The target is the addiction module toxin RelE from unclassified Acidobacteriota, possibly a single domain of it.

Target sequence: MHVVSHKAIRIFCREHPDASNGLNRWYKVAKRATWASFVEVKQSCNTADFVAPYIVFDVGGNQYRLIAEINFRRQVLFIRSIMTHKEYGKGAWKS

Starting nanobody, numbered sequentially like the target: EVQLVESGGGLVQPGGSLRLSCAASGFTLRYYVMSWVRQAPGKGLEWVSYIIGSRGTTNYADSVKGRFTISRDNSKNTLYLQMNSLRAEDTASYYCARRKFLTNDYDVWGQGTLVTVSS

Modelled complex:
Amino acid sequence: MHVVSHKAIRIFCREHPDASNGLNRWYKVAKRATWASFVEVKQSCNTADFVAPYIVFDVGGNQYRLIAEINFRRQVLFIRSIMTHKEYGKGAWKS
Amino acid sequence: EVQLVESGGGLVQPGGSLRLSCAASGFTLRYYVMSWVRQAPGKGLEWVSYIIGSRGTTNYADSVKGRFTISRDNSKNTLYLQMNSLRAEDTASYYCARRKFLTNDYDVWGQGTLVTVSS
């Protein structure tokens, strides 16, 4: 898929160097993929989660979460946010 | 039409248990952030618990952790809150709500169900 953008990964890895291997491995998988649905995403990334309208990926052995929007028809993946597992658990939805 | 309908509230003694239900219609519950929120008489809203997405990641307010359990039955499109070791301070109207992911906005609310913990 066309991943928008690798810059988001580079910025996050600068602040979290230990995320680099997991995120680069994820990026390689996502760039090569031709996912047509969330079912196919889950077949490639079995820990992926659908939280409408986003797809959430586990990265770096469950240490990080990558939040994406995927346009399956256009084969484009937008990286919306990358965060730690703790930040995800606390999230903006916690009041 | 998108709806949430709570049930299972009532009067219970301290130390007792209740299970609240929240029936969802018009959307697939497991694809959203679902929360329980409560309001004690004369007080503001207090977040209780949430469950996220098809994986079912959960979290709880410190005040209820270890006593309350959020769960769901995807075949019935129903959310639950099991409340154990109830205390007088748990007395509130309990609301099931759908939260927009990555925000503090709730876009669908139930009508609420009253829980009274009293001797």
């Amino acid at each position: 898929m066309h991943v928008v953008s690798h810059k988001a990964i580079r910025i996050f890895c600068r602040e979290h160097p230990d995320a680099s291997n997991g995120l680069n491995r994820w990026y390689k998988v996502a760039k090569r993929a031709t996912w047509a649905s969330f079912v196919e995403v889950k077949q490639s990334c079995n820990t992926a989660d659908f939280v409408a309208p986003y797809i959430v990926f586990d990265v770096g052995g469950n240490q990080y979460r990558l939040i994406a929007e995927i346009n399956f028809r256009r084969q484009v993946l937008f990286i919306r946010s990358i965060m730690t597992h703790k930040e995800y658990g606390k999230g903006a939805w916690k009041s | 039409e998108v709806q949430l309908v709570e049930s299972g509230g009532g009067l219970v003694q301290p130390g007792g248990s209740l299970r609240l239900s929240c029936a969802a219609s018009g959307f697939t519950l497991r694809y959203y952030v679902m929360s329980w929120v409560r309001q004690a008489p004369g007080k503001g809203l207090e977040w209780v618990s949430y469950i996220i997405g098809s994986r079912g990641t959960t979290n709880y307010a410190d005040s209820v952790k270890g006593r309350f359990t959020i769960s769901r039955d995807n075949s019935k499109n129903t959310l639950y809150l099991q409340m154990n070791s109830l205390r007088a301070e748990d007395t509130a109207s309990y609301y099931c709500a759908r939260r927009k992911f990555l925000t503090n906005d709730y876009d669908v609310w139930g009508q609420g169900t009253l829980v009274t913990v009293s001797s």

Every structure and binding outcome here comes from computation, not from experiment.

The first design, p.Phe101Trp + p.Leu102Tyr, is predicted to bind far worse than the starting nanobody. In the binder's CDR3, Phe101 originally nestles among target Val51, Tyr54, Val56, Ile67, Tyr88 and Trp93, while Leu102 touches that same tryptophan. The larger rings may crowd this hydrophobic patch, but the variant has no reliable pose to show it. The starting nanobody remains the working design.

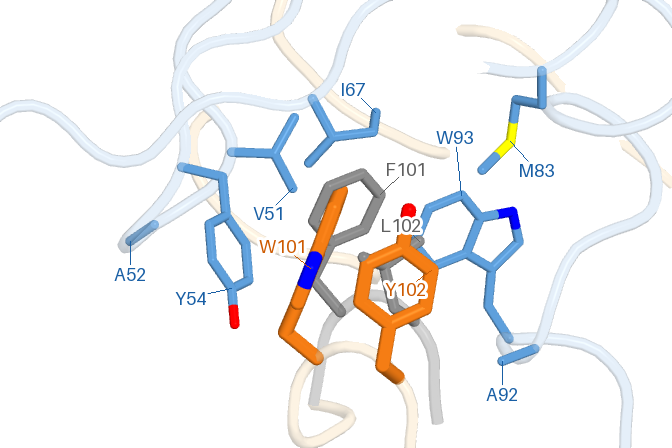
Close-up of p.Phe101Trp + p.Leu102Tyr near target Val51, Tyr54 and Trp93, with old side chains in gray, new ones in orange and target residues in blue. The close-ups each come from a single predicted structure, whose polar contacts are dashed; the text goes by what most predictions agree on, which may be fewer bonds.

For p.Arg99Leu + p.Tyr106Asp, the predicted effect is strongly negative. Both positions lie in CDR3, where Arg99 rests against target Trp93 and Tyr106 only grazes it. Removing a positive charge and adding a negative one could disturb the loop, although the model cannot place this variant with confidence.

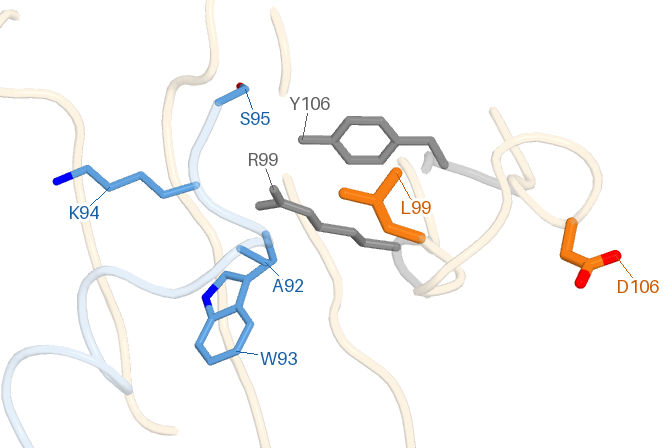
p.Arg99Leu + p.Tyr106Asp laid onto the earlier pose, beside target Ala92, Trp93 and Lys94.

The combination p.Gly53Phe + p.Asn59Thr + p.Thr103Leu is predicted to destabilize the complex greatly. In CDR2, Gly53 skims the target strand from Asp49 to Val51, and Asn59 hydrogen-bonds to the backbone of target Gly89. CDR3's Thr103 makes little contact. A ring may not fit where glycine sat, but no dependable pose emerges to confirm a clash.

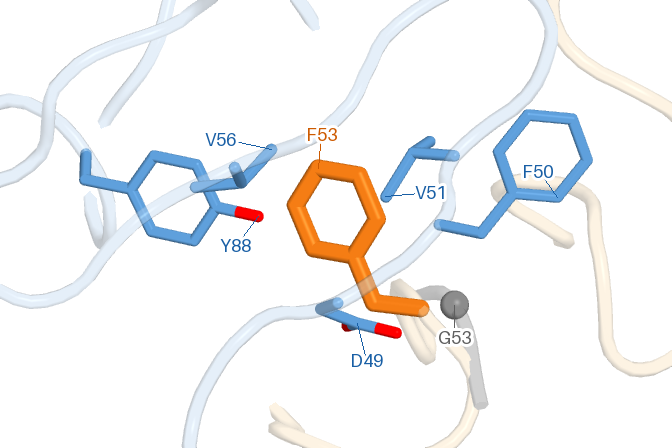
p.Gly53Phe laid onto the earlier pose, with target Asp49, Phe50 and Val51.

With p.Arg55Gly + p.Arg99Gln + p.Phe101Gln, the nanobody is predicted to bind much more weakly. CDR2's Arg55 normally forms a salt bridge with target Asp58 and hydrogen bonds with target Thr47 and Asp49. Glycine cannot make that bridge, and the glutamines put polar amides where the binder met Trp93 and the hydrophobic patch. Any of these could contribute, and the new pose is uncertain.

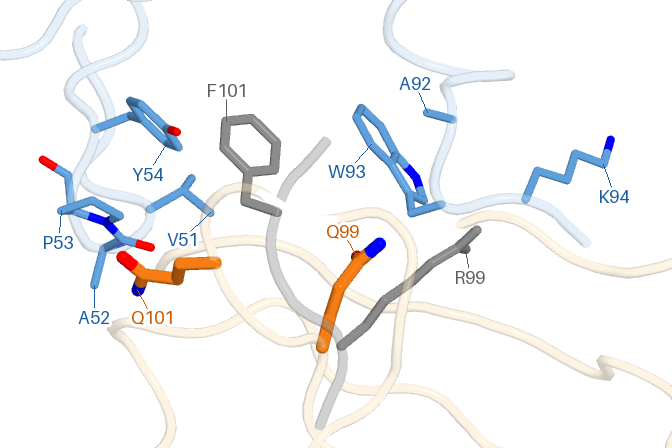
p.Phe101Gln + p.Arg99Gln laid onto the earlier pose, near target Val51, Tyr54 and Trp93.

Next, p.Tyr31Trp + p.Thr103Phe is predicted to be harmful. Tyr31, in CDR1, leans on target Phe50 and shares a main-chain hydrogen bond with target Ala52, whereas binder Thr103 just brushes target Ala92 and Trp93. Both replacements add bulk, but without a trustworthy pose the cause stays open.

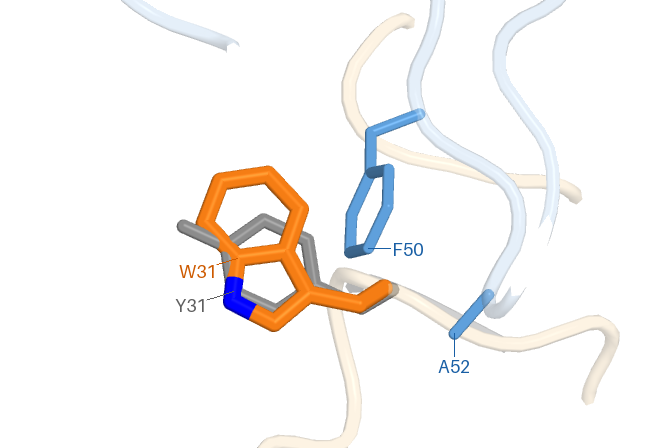
p.Tyr31Trp beside target Phe50 and Ala52.

The design carrying p.Arg55Asp + p.Arg99Lys + p.Phe101Trp is predicted to bind far worse. Aspartate brings a negative charge to a position facing target Asp49 and Asp58, so repulsion is plausible. Lysine keeps the charge of binder position 99, while tryptophan again enlarges the ring in the hydrophobic patch. No reliable arrangement is found.

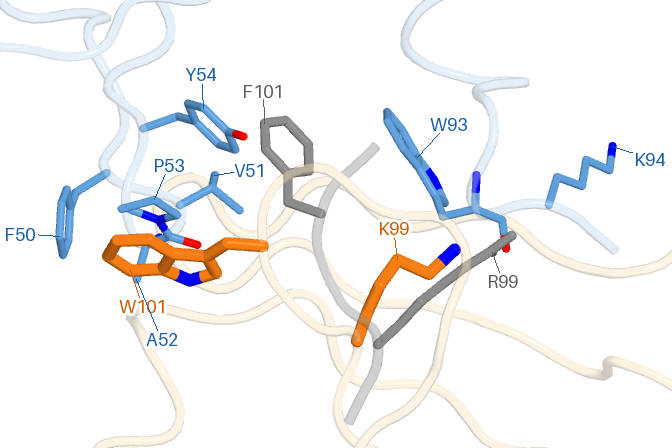
p.Phe101Trp + p.Arg99Lys laid onto the earlier pose, with target Val51, Tyr54 and Trp93.

The pair p.Arg55Lys + p.Phe101Tyr has a large negative predicted effect. Lysine retains the charge that suits target Asp58 but lacks arginine's broad hydrogen-bonding group, and tyrosine adds a hydroxyl among mostly nonpolar neighbors. The pose is unresolved, so neither can be singled out, but chemical similarity clearly does not guarantee a safe substitution.

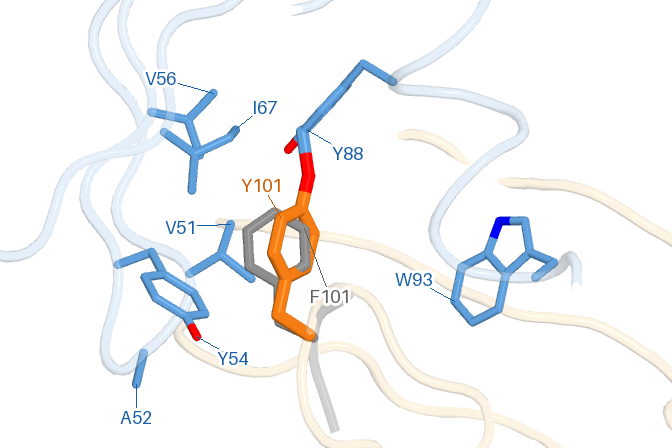
p.Phe101Tyr among target Val51, Tyr54, Val56, Ile67, Tyr88 and Trp93.

In CDR1, p.Tyr31Lys + p.Val33Thr is predicted to be very harmful. Lysine replaces the ring lying on target Phe50, and threonine adds polarity where Val33 lightly touches target Val51. A less hydrophobic surface may suit that strand poorly, though the variant's placement is too uncertain to tell.

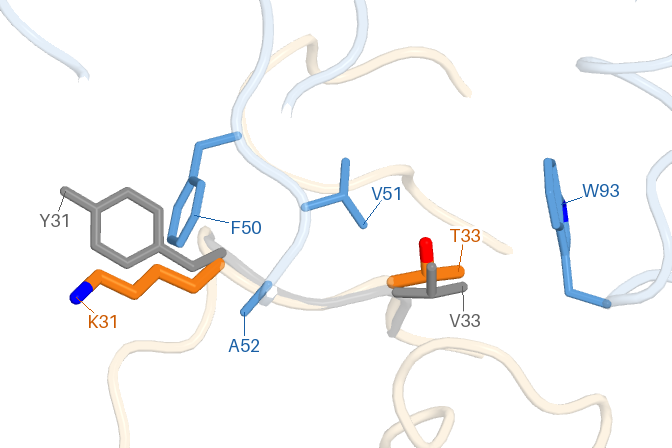
p.Tyr31Lys + p.Val33Thr laid onto the earlier pose, near target Phe50, Val51 and Ala52.

The design with p.Tyr31Phe + p.Ser54Thr + p.Phe101Leu is predicted to bind better. Binder Phe31 keeps the tyrosine's contacts, suggesting the hydroxyl is dispensable. In CDR2, Thr54 gives up serine's side-chain hydrogen bond to target Asp49, keeps the backbone one, and gains a main-chain bond with target Phe50. Leu101 still meets target Val51, Tyr54, Ile67 and Tyr88, while releasing Val56 and Trp93. Closer backbone pairing and a more compact fit may both contribute. All three mutations enter the working design.

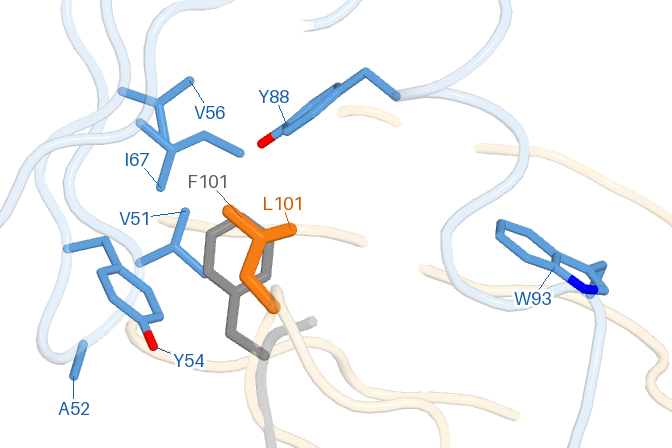
p.Phe101Leu with target Val51, Tyr54, Val56, Ile67, Tyr88 and Trp93.

Adding p.Tyr50Gly + p.Leu102Phe is predicted to stabilize the complex greatly. By now, Leu102 sits against target Tyr54, Ile67 and Ser81. Phenylalanine keeps Tyr54 and Ile67 and reaches Met83, Tyr88, Gly91 and Ala92, linking the target's strands to its C-terminal helix. In CDR2, glycine surrenders Tyr50's contacts with target Gly89 and Ala92, including a hydrogen bond. The pose shifts, bringing binder Ile52 against target Ala92 and Trp93. Removing one ring may make room while the other fills a hydrophobic surface, though their shares cannot be separated. This becomes the working design.

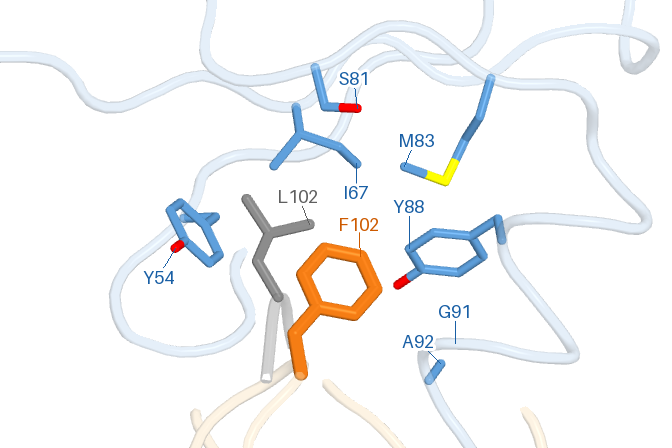
p.Leu102Phe among target Tyr54, Ile67, Met83, Tyr88, Gly91 and Ala92.

The CDR3 set p.Thr103Ser + p.Asn104Ser + p.Asp105Lys is predicted to be helpful. A faint touch on target Lys94 passes from binder position 104 to 103, and position 105 has no lasting contact before or after. Elsewhere, binder Thr54 gains packing against target Phe50. These contacts do little to explain the gain, which may arise indirectly through loop shape. The mutations are carried into the working design.

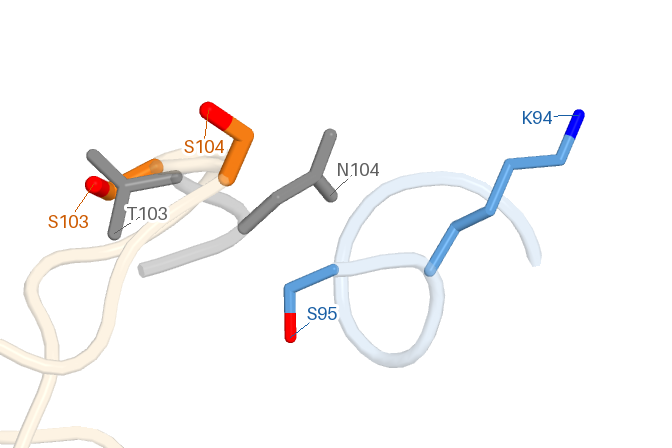
p.Asn104Ser + p.Thr103Ser near target Lys94 and Ser95.

For p.Phe31Arg + p.Thr58His + p.Tyr106Phe, predicted binding is far worse. Arg31 preserves the contacts with target Phe50 and Ala52, CDR2's His58 only grazes target Trp93, as threonine did, and Phe106 settles more firmly on target Ser95. The losses appear at the unmutated binder Thr54, which leaves target Phe38 and drops its hydrogen bonds to the Phe50 backbone. Mutations can apparently keep their own contacts while unsettling others.

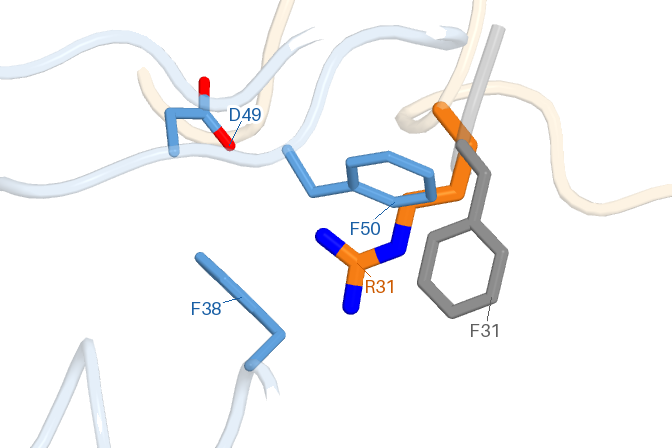
p.Phe31Arg beside target Phe38, Asp49 and Phe50.

The design p.Ile52Val + p.Thr54Asp + p.Phe102Thr is predicted to bind much more weakly than the working design. Valine shortens the side chain touching target Val51, Ala92 and Trp93. Aspartate puts a negative charge by target Asp49, and threonine removes the broad ring from the hydrophobic surface. Each is a plausible liability, but no credible pose is available to distinguish them.

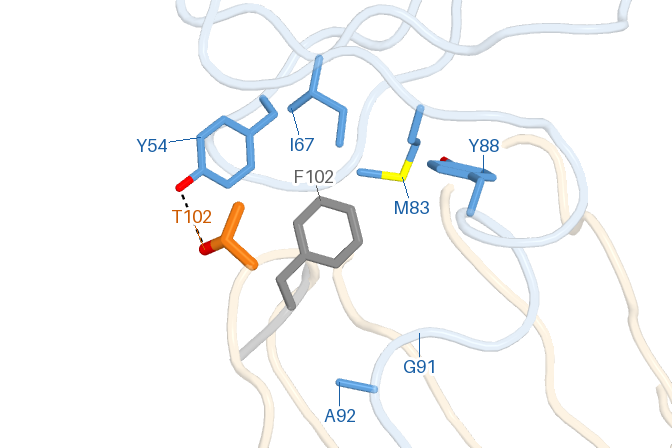
p.Phe102Thr with target Tyr54, Ile67, Met83 and Tyr88.

Combining p.Gly53Thr + p.Thr54Phe + p.Ser104Thr is predicted to destabilize the complex severely. Binder Gly53 and Thr54 run alongside target Asp49 and Phe50, where threonine's hydroxyl contributes hydrogen bonds that phenylalanine cannot. Ser104 has no steady partner. Extra bulk may push CDR2 off the strand, although the variant cannot be positioned reliably.

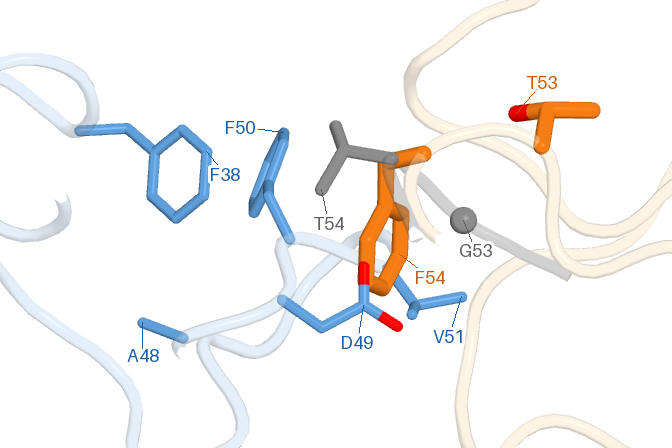
p.Thr54Phe + p.Gly53Thr laid onto the earlier pose, near target Phe38, Asp49 and Phe50.

The predicted effect of p.Gly50Ala + p.Asn59Gly + p.Leu101Val is strongly negative. Binder Ala50 and Thr57 gain contact with target Trp93, while Gly59 nearly loses the contact asparagine had with it. Val101 retains the main-chain bond to target Ala52 but no longer reaches Tyr88, and binder Thr54 stops packing against target Phe50. Valine may be too short here, and the new contacts do not appear to compensate.

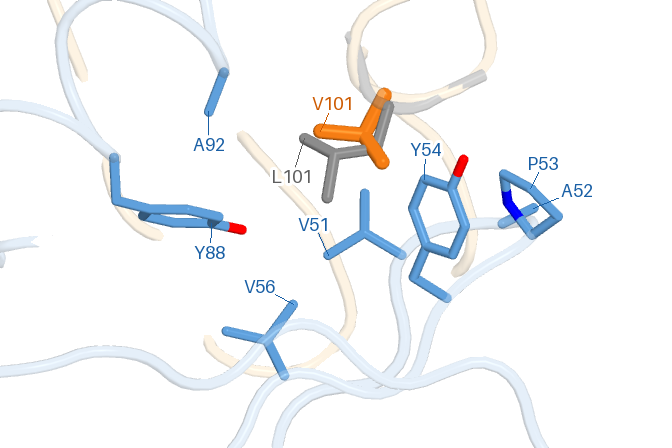
p.Leu101Val among target Val51, Ala52, Tyr54 and Tyr88.

With p.Arg55Ile + p.Leu101Phe + p.Ser103Arg, the complex is predicted to be greatly destabilized. Isoleucine cannot form the salt bridge to target Asp58, and Arg103 introduces a positive charge near target Lys94. Restoring the original Phe101 might also crowd its neighbor, now Phe102. These remain conjectures, since the model finds no dependable pose.

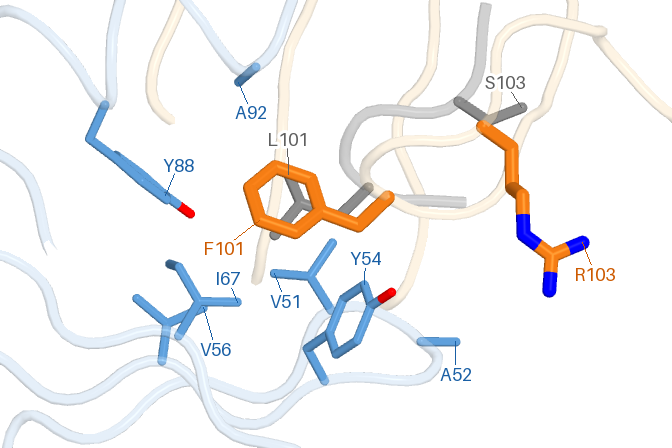
p.Leu101Phe + p.Ser103Arg with target Val51, Tyr54, Ile67 and Tyr88.

The mutations p.Phe31Tyr + p.Thr54Asp + p.Phe102Val are together predicted to be very harmful. Tyr31 keeps the same partners as phenylalanine. Asp54 retains its main-chain hydrogen bonds but loses threonine's packing and side-chain bonds, and sits near the like-charged target Asp49. Val102 reaches only target Tyr54 and Ile67, abandoning Met83 and the helix. Binder Leu101 also loses its backbone bond with target Ala52. Repulsion and an underfilled hydrophobic surface are the likeliest causes.

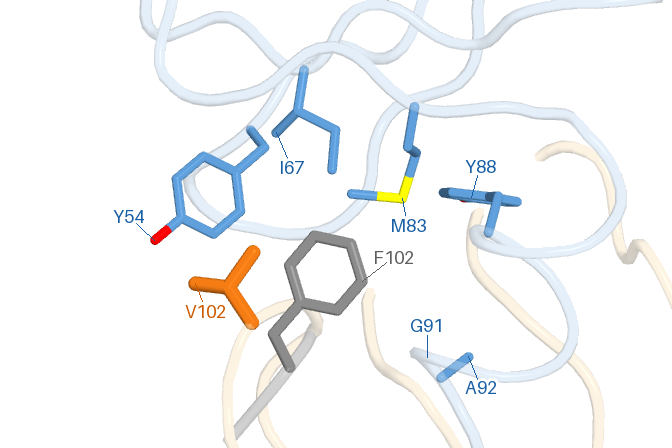
p.Phe102Val beside target Tyr54, Ile67, Met83, Tyr88, Gly91 and Ala92.

In CDR2, p.Ile52Val + p.Thr54His + p.Asn59Phe is predicted to bind far worse. Val52 holds target Val51 but falls short of Ala92 and Trp93. His54 keeps only its backbone bond to target Asp49, losing the contacts with Phe38 and Phe50. Phe59 rests on target Trp93, as asparagine did. The loop seems to have loosened its hold on both strand and helix.

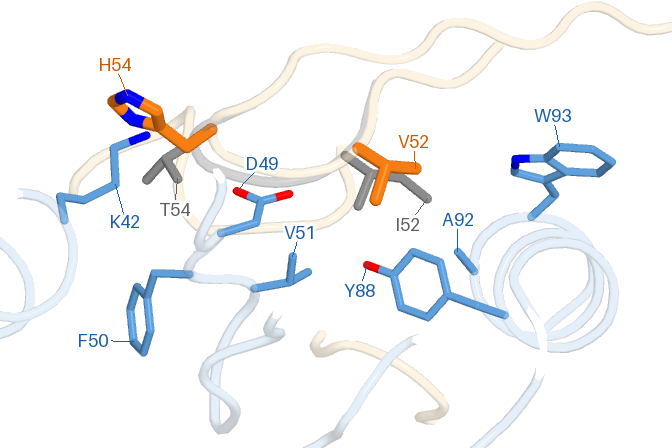
p.Thr54His + p.Ile52Val near target Asp49, Phe50, Val51, Ala92 and Trp93.

The design p.Phe31Thr + p.Ile52Leu + p.Tyr106Asn is predicted to bind more weakly. Thr31 still contacts target Phe50 and Ala52, though with a smaller side chain. Leu52 keeps target Val51 and Trp93 but misses Ala92, and Asn106 loses tyrosine's slight touch on target Ser95. Several modest packing losses may add up.

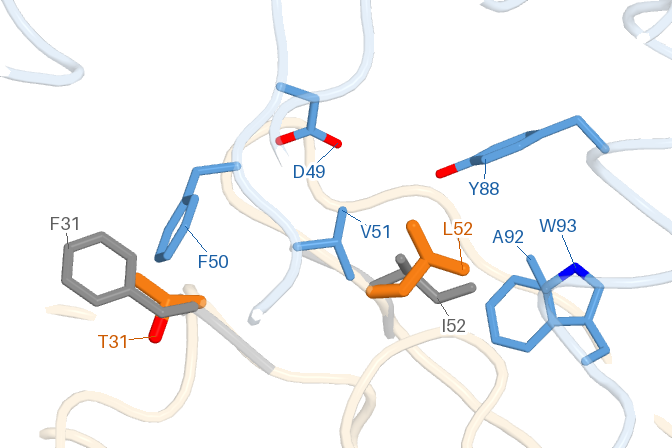
p.Ile52Leu + p.Phe31Thr with target Phe50, Val51, Ala92 and Trp93.

The best design overall carries p.Tyr31Phe + p.Tyr50Gly + p.Ser54Thr + p.Phe101Leu + p.Leu102Phe + p.Thr103Ser + p.Asn104Ser + p.Asp105Lys. It is predicted to bind far better than the starting nanobody, with a confidently modelled interface.

Its sequence is: EVQLVESGGGLVQPGGSLRLSCAASGFTLRFYVMSWVRQAPGKGLEWVSGIIGTRGTTNYADSVKGRFTISRDNSKNTLYLQMNSLRAEDTASYYCARRKLFSSKYDVWGQGTLVTVSS

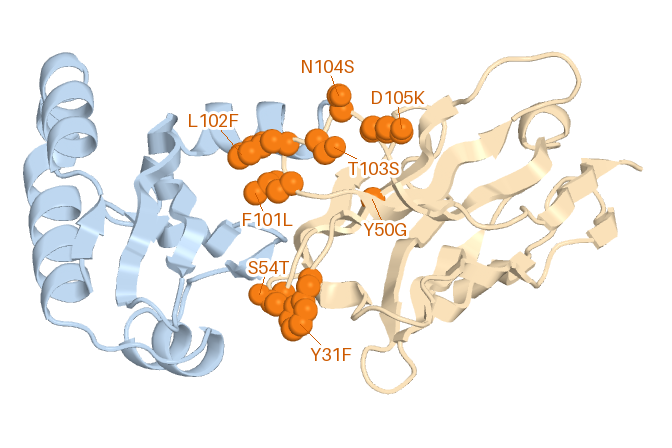
The whole final complex, with the target in pale blue, the binder in pale orange and side chains that differ from the start as orange spheres.

Because mutations always came in groups, the preferences at individual positions are inferences. The predictions favor a binder that pairs with the backbone of target residues Asp49 to Ala52 while covering the neighboring hydrophobic surface. Along that stretch, they favor phenylalanine at binder position 31, glycine at 53, and threonine at 54, which both packs and hydrogen-bonds. Arginine at 55 supplies the salt bridge to target Asp58, and every design replacing it is predicted to fare far worse.

On the hydrophobic surface, the predictions favor leucine at binder position 101, against target Val51, Tyr54 and Tyr88, followed by phenylalanine at 102, spanning target Ile67, Met83 and the helix. Isoleucine at binder position 52 bridges target Val51 to Ala92 and Trp93, with glycine at 50 apparently leaving room. Binder Arg99 adds a hydrogen bond to the backbone of target Ala92, while positions 103 to 105 seem to matter indirectly.

The predictions argue against acidic residues facing target Asp49 and Asp58, added bulk at binder positions 53 and 54, large rings or polar groups at 101, and shortened side chains at 52, 101 or 102.